# Substitutions in a minibinder for a bacterial prolyl isomerase

The target is a peptidyl-prolyl cis-trans isomerase from Pseudomonadota.

Target sequence: MKKLLLSFSCLFFLVSCNQDTNIQNNLLESEKFLVTNLLNSGVVELESGLQYLVLDSVNFEEAHPKLTDTITADFHGTLINGKVFWSSVEMGEPLTIQLSKLIPGCQKVISYMREGDRWRVFIHPDLAYGEEGRPTIPPNSALIFDIELFSFRSDI

Starting binder sequence: MSPEELADQQMAEMRREHAKIMARKDEMSPEELRREIRRLQNRIMKKYGAMFSKGDDYENLDDE

In silico complex, binder last:
């Protein structure tokens, strides 16, 4: 019956000292998600930390957006736990924005899309908001976007 | 407030303001309706910093 209960005190203190690791644990969870996600059928890795899955593709043109273009697309963005942080789909009006103003992951993946593509995109925090995060996005969050590209136009 | 709670607040605000716009949709042309929704999108992006690359881009979103 007599145990070294004071050793549980030491273990509890070590667990308390691990609170700073919650930010590191979120990075590890993001990276574990992305590694596991590559095992899912149809997921393609464009580059380290940037993956996509084609949900639908109805294309009449082969052109791709350039960084200087203005795109019109629907975005539905979630964290890996499903928390929504943006959705143009719910508002019935796509987002119209210059491609160069989006996060690097979106810039890169959309430059590979054509009008009529609908892709699910998985973005490592280094290609999104990193350790800093945003008011609505925790540090070191991988992001999941469903993106449907409707059109783009040159502004130059 | 945690980032996830703030995301819930953002989405609730978006839905509320969108519903107000849609309640008046018959008073607007299709072009006017789209313009009102885009203004709402821009206001929310600026307020919460969503969708833009890091740095100060979302703090300078006041055109269009």

Every complex described here is a model, and every binding outcome is predicted rather than measured.

1. The first candidate is E4A+M45L+S53G+G55P. The binder's Glu4 touches the target's Leu79 and Lys83 and hydrogen-bonds to Asn81, while Met45 rests against Trp86 and Leu95. Ser53 bonds to Lys101 and Arg134, and Gly55 grazes Arg134. The set is predicted to be harmful. Ala4 only brushes Lys83, Leu45 misses Leu95, Gly53 keeps just the Lys101 bond, and Pro55 adds nothing. The cost may be spread across these losses.

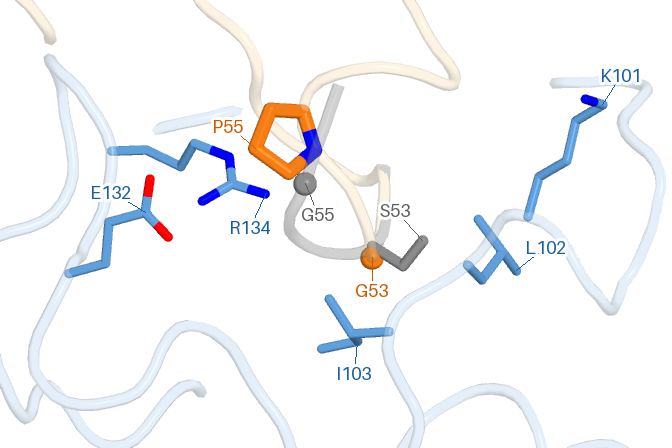
S53G and G55P near the target's Lys101 and Arg134, with old side chains gray, new ones orange and target residues blue. Each close-up shows one of several predicted models, with close polar atoms joined by dashes; the text follows the consensus of the predictions, so the two can differ.

2. Q10Y+Q41I replaces a glutamine in each binder helix. Gln10 hydrogen-bonds to the backbone of the target's Phe85, and Gln41 to that of Glu93 while touching Trp86 and Met91. The pair is predicted to be very harmful, and the binder cannot be placed reliably. Isoleucine cannot make Gln41's side-chain bond, but either substitution could be responsible.

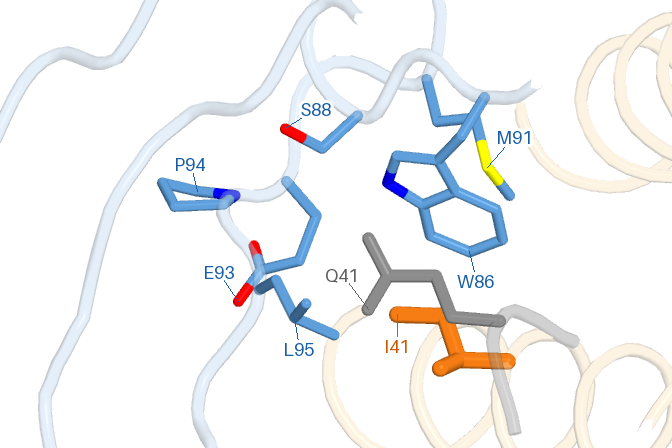
Q41I, overlaid on the earlier pose, beside the target's Trp86, Met91 and Glu93.

3. In R15P+Y58W, the outgoing Arg15 forms a salt bridge with the target's Glu90, and loop residue Tyr58 lightly touches Arg134. The prediction is that this is harmful. Trp58 remains peripheral, while Pro15 loses the bridge and probably strains the first helix.

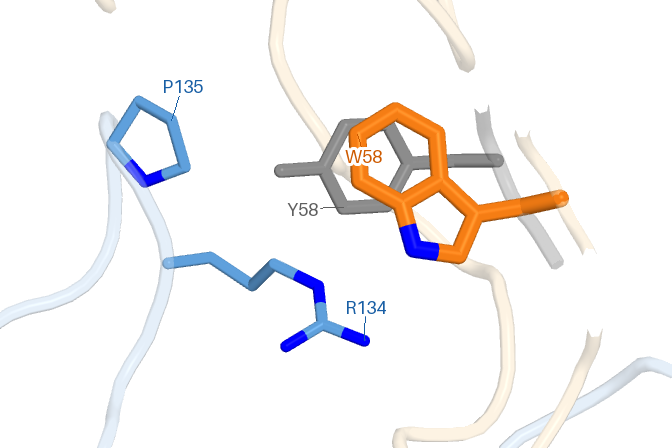
Y58W near the target's Arg134 and Pro135.

4. A7R enlarges a first-helix residue that sits against the target's Phe85 and Thr136. It is predicted to be harmful. Arg7 adds contact with Val84 and a bond to Thr136's backbone, but the binder's Pro3 loses Ile137, and Glu4 loses Leu79 and Asn81. The long side chain seems to displace its neighbors.

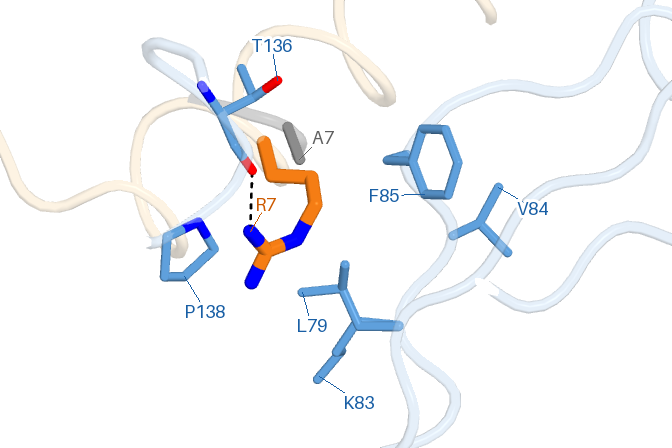
A7R among the target's Val84, Phe85 and Thr136.

5. A50V alters a loop residue in faint contact with the target's Phe85, Trp86 and Tyr129. This is predicted to be helpful, and it becomes the running best. Val50 also brushes Thr136 and Ile137, and the binder's Met51 gains a backbone bond with Ile103. A little extra hydrophobic bulk probably fills this aromatic patch better.

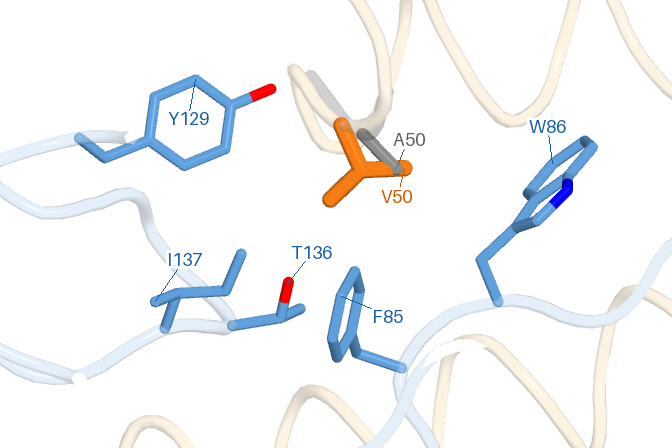
A50V beside the target's Phe85, Trp86, Tyr129 and Ile137.

6. Next comes E4D+V50D+S53L+N60S. Glu4 contacts the target's Asn81 and Lys83, Val50 borders the aromatic patch, Ser53 shares a backbone bond with Lys101, and Asn60 has no lasting partner. Together these are predicted to be very harmful. Asp4 loses Asn81, the backbones of Asp50 and Leu53 bond to Tyr129, and Ser60 bonds to Lys101. The loop appears to shift, perhaps because aspartate's charge suits hydrophobic surroundings poorly.

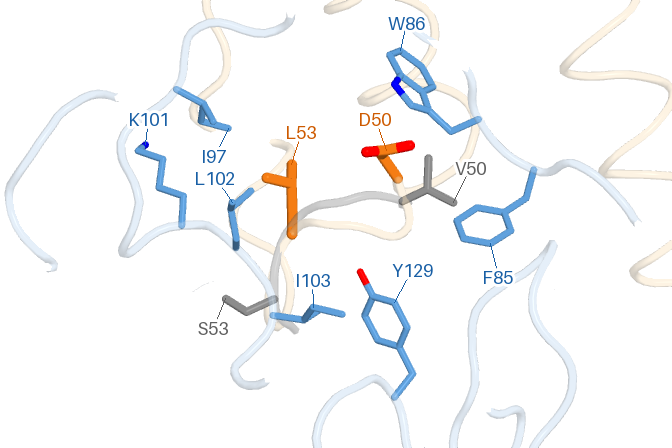
S53L and V50D near the target's Trp86, Lys101 and Tyr129.

7. M51Q changes a loop residue nestled among the target's Phe75, Trp86, Leu102 and Phe145, with backbone bonds to Ile103 and Tyr129. The swap is predicted to be harmful. Of those contacts, Gln51 retains only the Tyr129 bond. Glutamine is about methionine's size, so its polarity is the likely problem in this oily pocket.

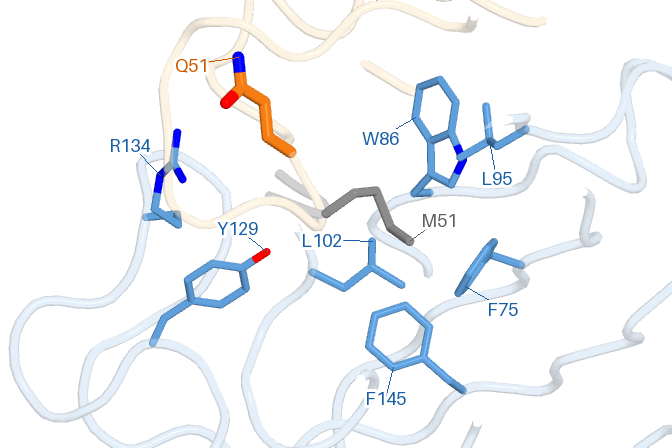
M51Q by the target's Phe75, Trp86, Leu102 and Phe145.

8. With M45W+F52I, the binder gives up Met45, which touches the target's Trp86 and Leu95, and Phe52, which touches Ile97 and Lys101 and bonds to Tyr129. The predicted effect is very harmful. Trp45 keeps only Trp86, and Ile52 occupies the pocket that held Met51. The binder's Gln41 and Ile44 both lose Trp86, suggesting that the rearrangement disturbs the second helix.

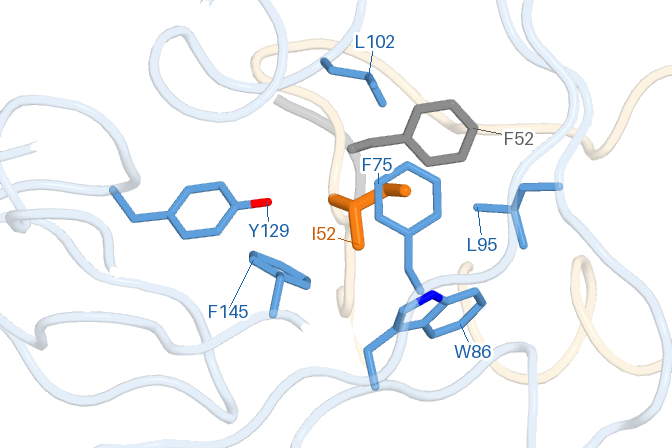
F52I, with the old binder overlaid on the new pose, among the target's Phe75, Trp86 and Phe145.

9. Q41S+M51W pairs a change at Gln41, which contacts the target's Trp86, Met91 and Glu93, with one at the pocket-filling Met51. This candidate is predicted to be very harmful. Ser41 reaches only Trp86, and Trp51 keeps only its backbone bond to Tyr129. Serine may be too short and tryptophan too bulky, though their effects cannot be separated.

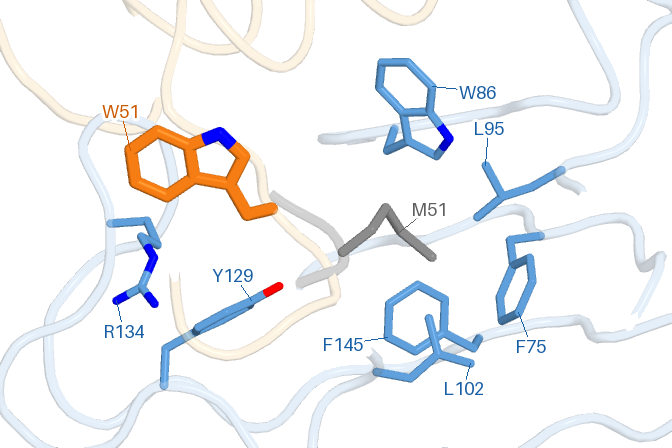
M51W near the target's Phe75, Trp86, Tyr129 and Phe145.

10. Q10M replaces the glutamine that bonds to the target's Phe85 backbone and touches Thr136. It is predicted to be harmless, with no real gain, and is not kept. Met10 lies against Phe85 and Trp86, so hydrophobic contact apparently offsets the lost bond.

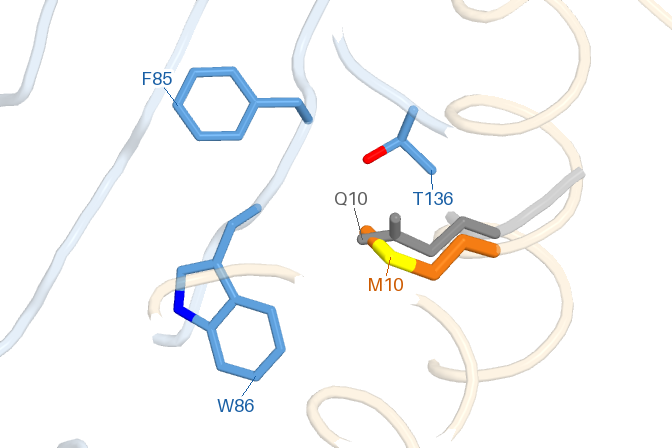
Q10M beside the target's Phe85, Trp86 and Thr136.

11. In M11V+I37M+R38Y+E64D, Met11 starts against the target's Val84 and Trp86, and Ile37 against Met91 and Glu93. Arg38 forms a salt bridge with Glu93 and bonds to Thr96, while terminal Glu64 is unengaged. The combination is predicted to be very harmful. Val11 loses Trp86, Met37 loses Met91, Tyr38 merely skims Thr96, and Asp64 stays free. Weakening both helices' contacts at once probably accounts for the drop.

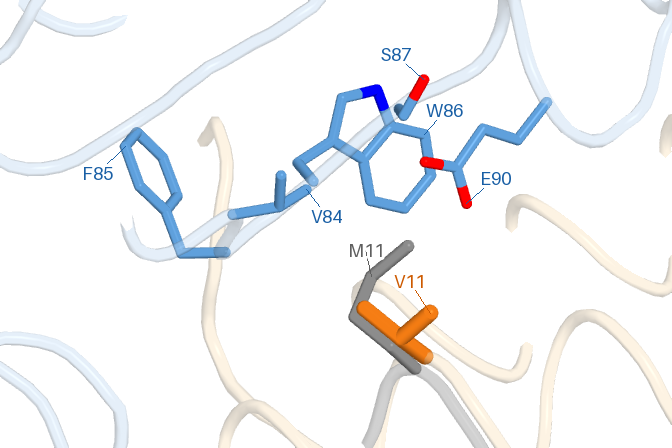
M11V near the target's Val84 and Trp86.

12. K54E reverses the charge of a loop residue that touches the target's Tyr129 and forms a salt bridge with Glu132. The reversal is predicted to be harmless, leaving the running best in place. Glu54 only grazes Arg134, so the original bridge seems to contribute little.

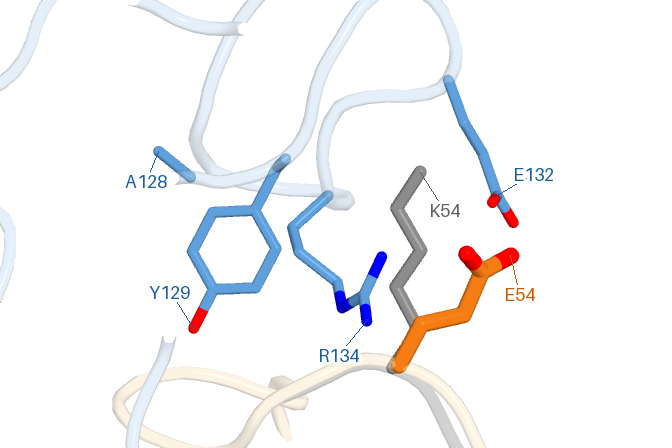
K54E near the target's Tyr129, Glu132 and Arg134.

13. Q10V+S53G changes Gln10, which contacts the target's Phe85 and Thr136, and Ser53, which shares a backbone bond with Lys101. The pair is predicted to be helpful and is carried forward. Val10 keeps Thr136, Gly53 adds a backbone bond to Arg134, and the binder's Ala7, Met11 and Val50 settle against Phe85. Smaller residues may allow a closer fit, but neither earns sole credit, and S53G also appears in the harmful first candidate.

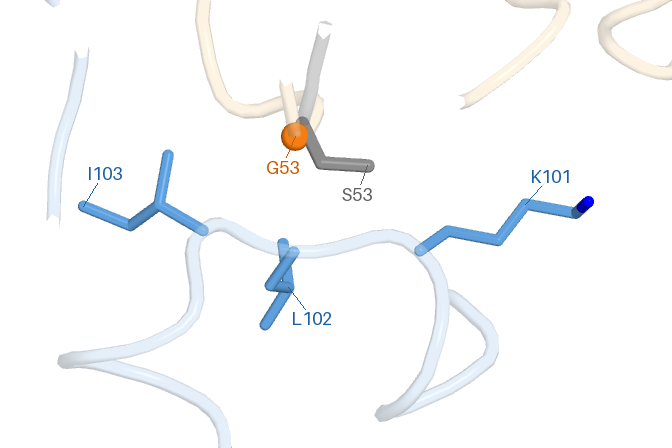
S53G beside the target's Lys101, Leu102 and Ile103.

14. Now consider H18D+L40D+Q41M+D56L. The binder's His18, Leu40 and Gln41 all touch the target's Met91, with His18 bonding to its backbone and Gln41 to Glu93's. Asp56 brushes Ser100 and Lys101. The set is predicted to be very harmful, and no dependable binding arrangement emerges. Placing aspartates around hydrophobic Met91 is a plausible cause, as is losing Gln41's bond.

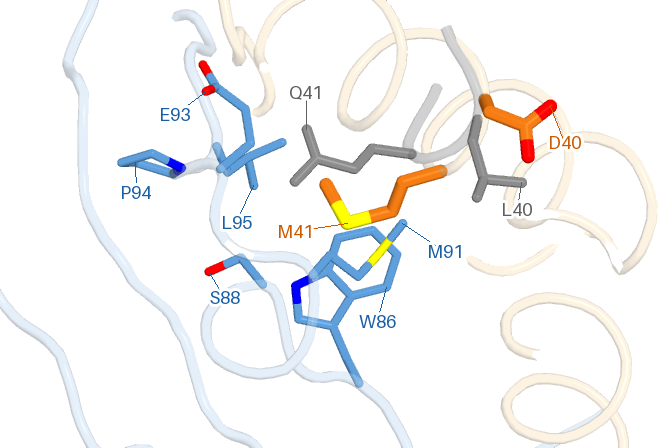
Q41M and L40D, overlaid on the earlier pose, near the target's Trp86, Met91 and Glu93.

15. H18Y swaps the first-helix ring that touches the target's Met91 and bonds to its backbone. The prediction is harmless but no better, so histidine stays. Tyr18 preserves both interactions, suggesting that either polar ring can do this job.

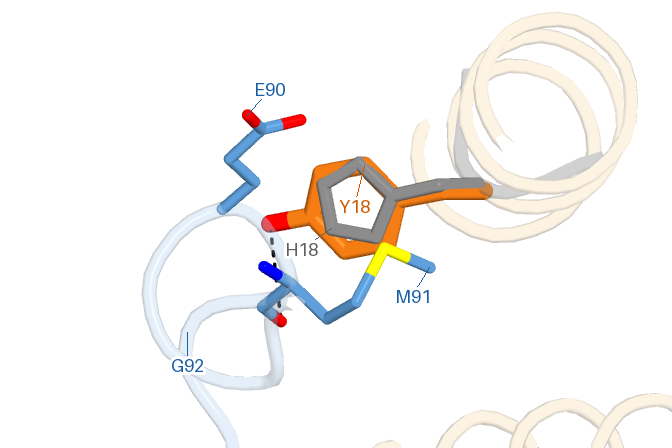
H18Y beside the target's Glu90, Met91 and Gly92.

16. P30E+G49P+F52V+D56E falls mostly in the loop. Pro30, in the second helix, has no stable contact, and Gly49's backbone bonds to the target's Arg134. Phe52 contacts Ile97, Lys101 and Tyr129, and Asp56 skims Ser100 and Lys101. These substitutions are predicted to be helpful, and all join the running best. Glu30 stays free, Pro49 loses the bond, Val52 keeps only its Tyr129 bond, and Glu56 leans on Lys101. Elsewhere, the binder's Arg34 gains a salt bridge with Glu93, and Val50 presses closer to Ile137. Proline may stiffen the loop, but these mixed contacts do not clearly explain the gain.

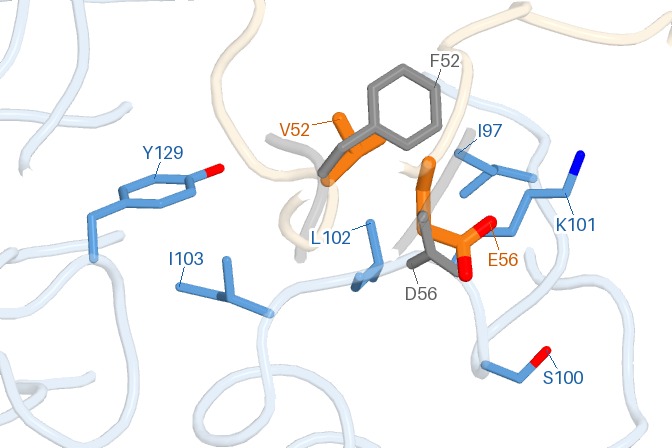
F52V and D56E near the target's Ile97, Lys101 and Tyr129.

17. In M14R+R34T+V50F+E59P, Met14 initially touches the target's Trp86 and Met91, and Arg34 pairs with Glu93. Val50 sits against Phe85, Trp86 and Ile137, and Glu59 grazes Thr96 and Ile97. The outcome is predicted to be very harmful. Arg14 keeps its contacts and bonds to Ser87's backbone, and Pro59 meets Ile97, but Thr34 loses the salt bridge and Phe50 loses Ile137. Those losses, or arginine's charge on a hydrophobic surface, may outweigh the additions.

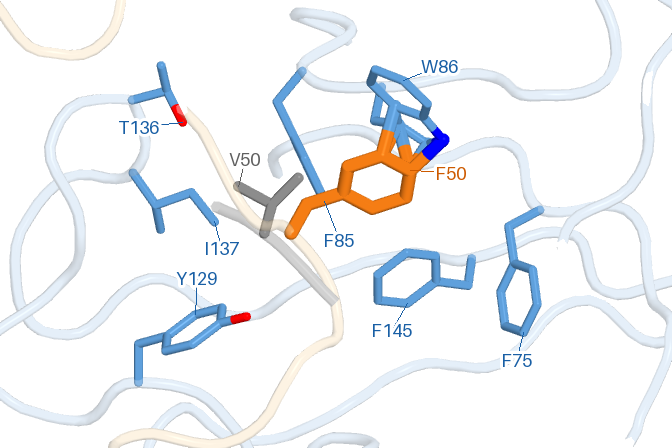
V50F among the target's Phe85, Trp86 and Ile137.

18. L6R+E59N replaces Leu6, which lies along the target's Pro135 and Thr136, and Glu59, which lightly touches Thr96 and Ile97. Both together are predicted to be harmless, without improvement, and are not kept. Arg6 holds the same contacts, probably through its hydrocarbon stem, and Asn59 remains marginal.

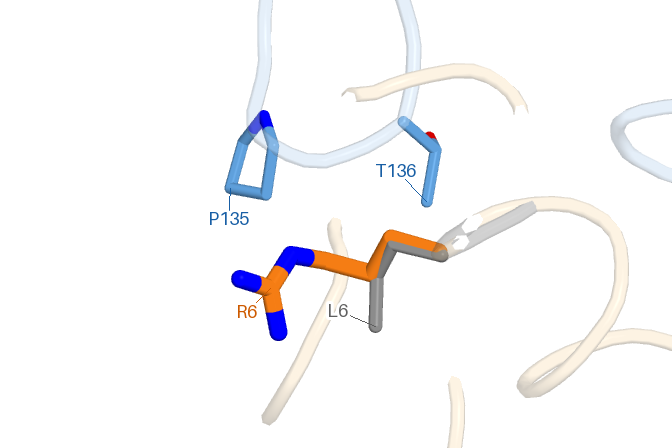
L6R beside the target's Pro135 and Thr136.

The best design overall is candidate 16, which carries Q10V+P30E+G49P+A50V+F52V+S53G+D56E and is predicted to bind far better than the start.

Final binder sequence: MSPEELADQVMAEMRREHAKIMARKDEMSEEELRREIRRLQNRIMKKYPVMVGKGEDYENLDDE

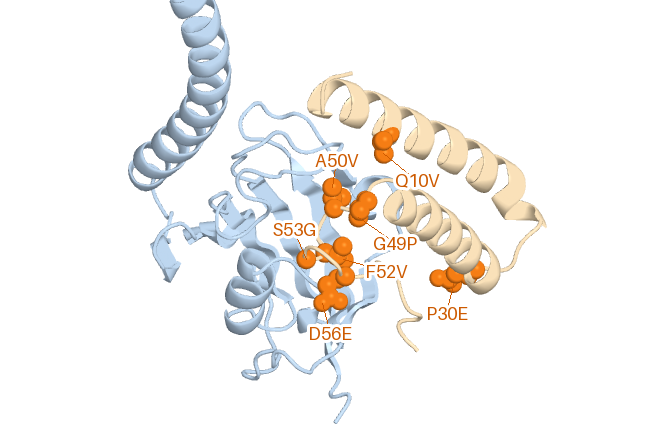
The final complex, with the target pale blue, the binder pale orange and side chains that differ from the start as orange spheres.

The predictions favor a binder that surrounds the target's Trp86 and Met91 with hydrophobic side chains, here Met11, Met14, Ile37, Leu40, Ile44 and Met45. In the loop, they favor flexible, nonpolar Met51 in the pocket formed by the target's Phe75, Trp86 and Phe145, with a modest valine at 50 beside it. Backbone bonds from binder positions 51 to 53 hold the target's Ile103, Tyr129 and Lys101.

Around that core, the favored design keeps a small residue at 7, a hydrogen-bonding ring at 18, and Gln41 bonded to the target's Glu93 backbone. Arg15 faces the target's Glu90, and Arg34 and Arg38 face Glu93, although these arginines and Gln41 are only ever changed alongside other residues. Binder positions 6, 10, 54 and 59 look more forgiving.

The predictions argue against a polar side chain at 51 and arginine at 7. Less certainly, they disfavor charges against the hydrophobic core, large aromatics at 45, 50 or 51, and proline in the middle of the first helix.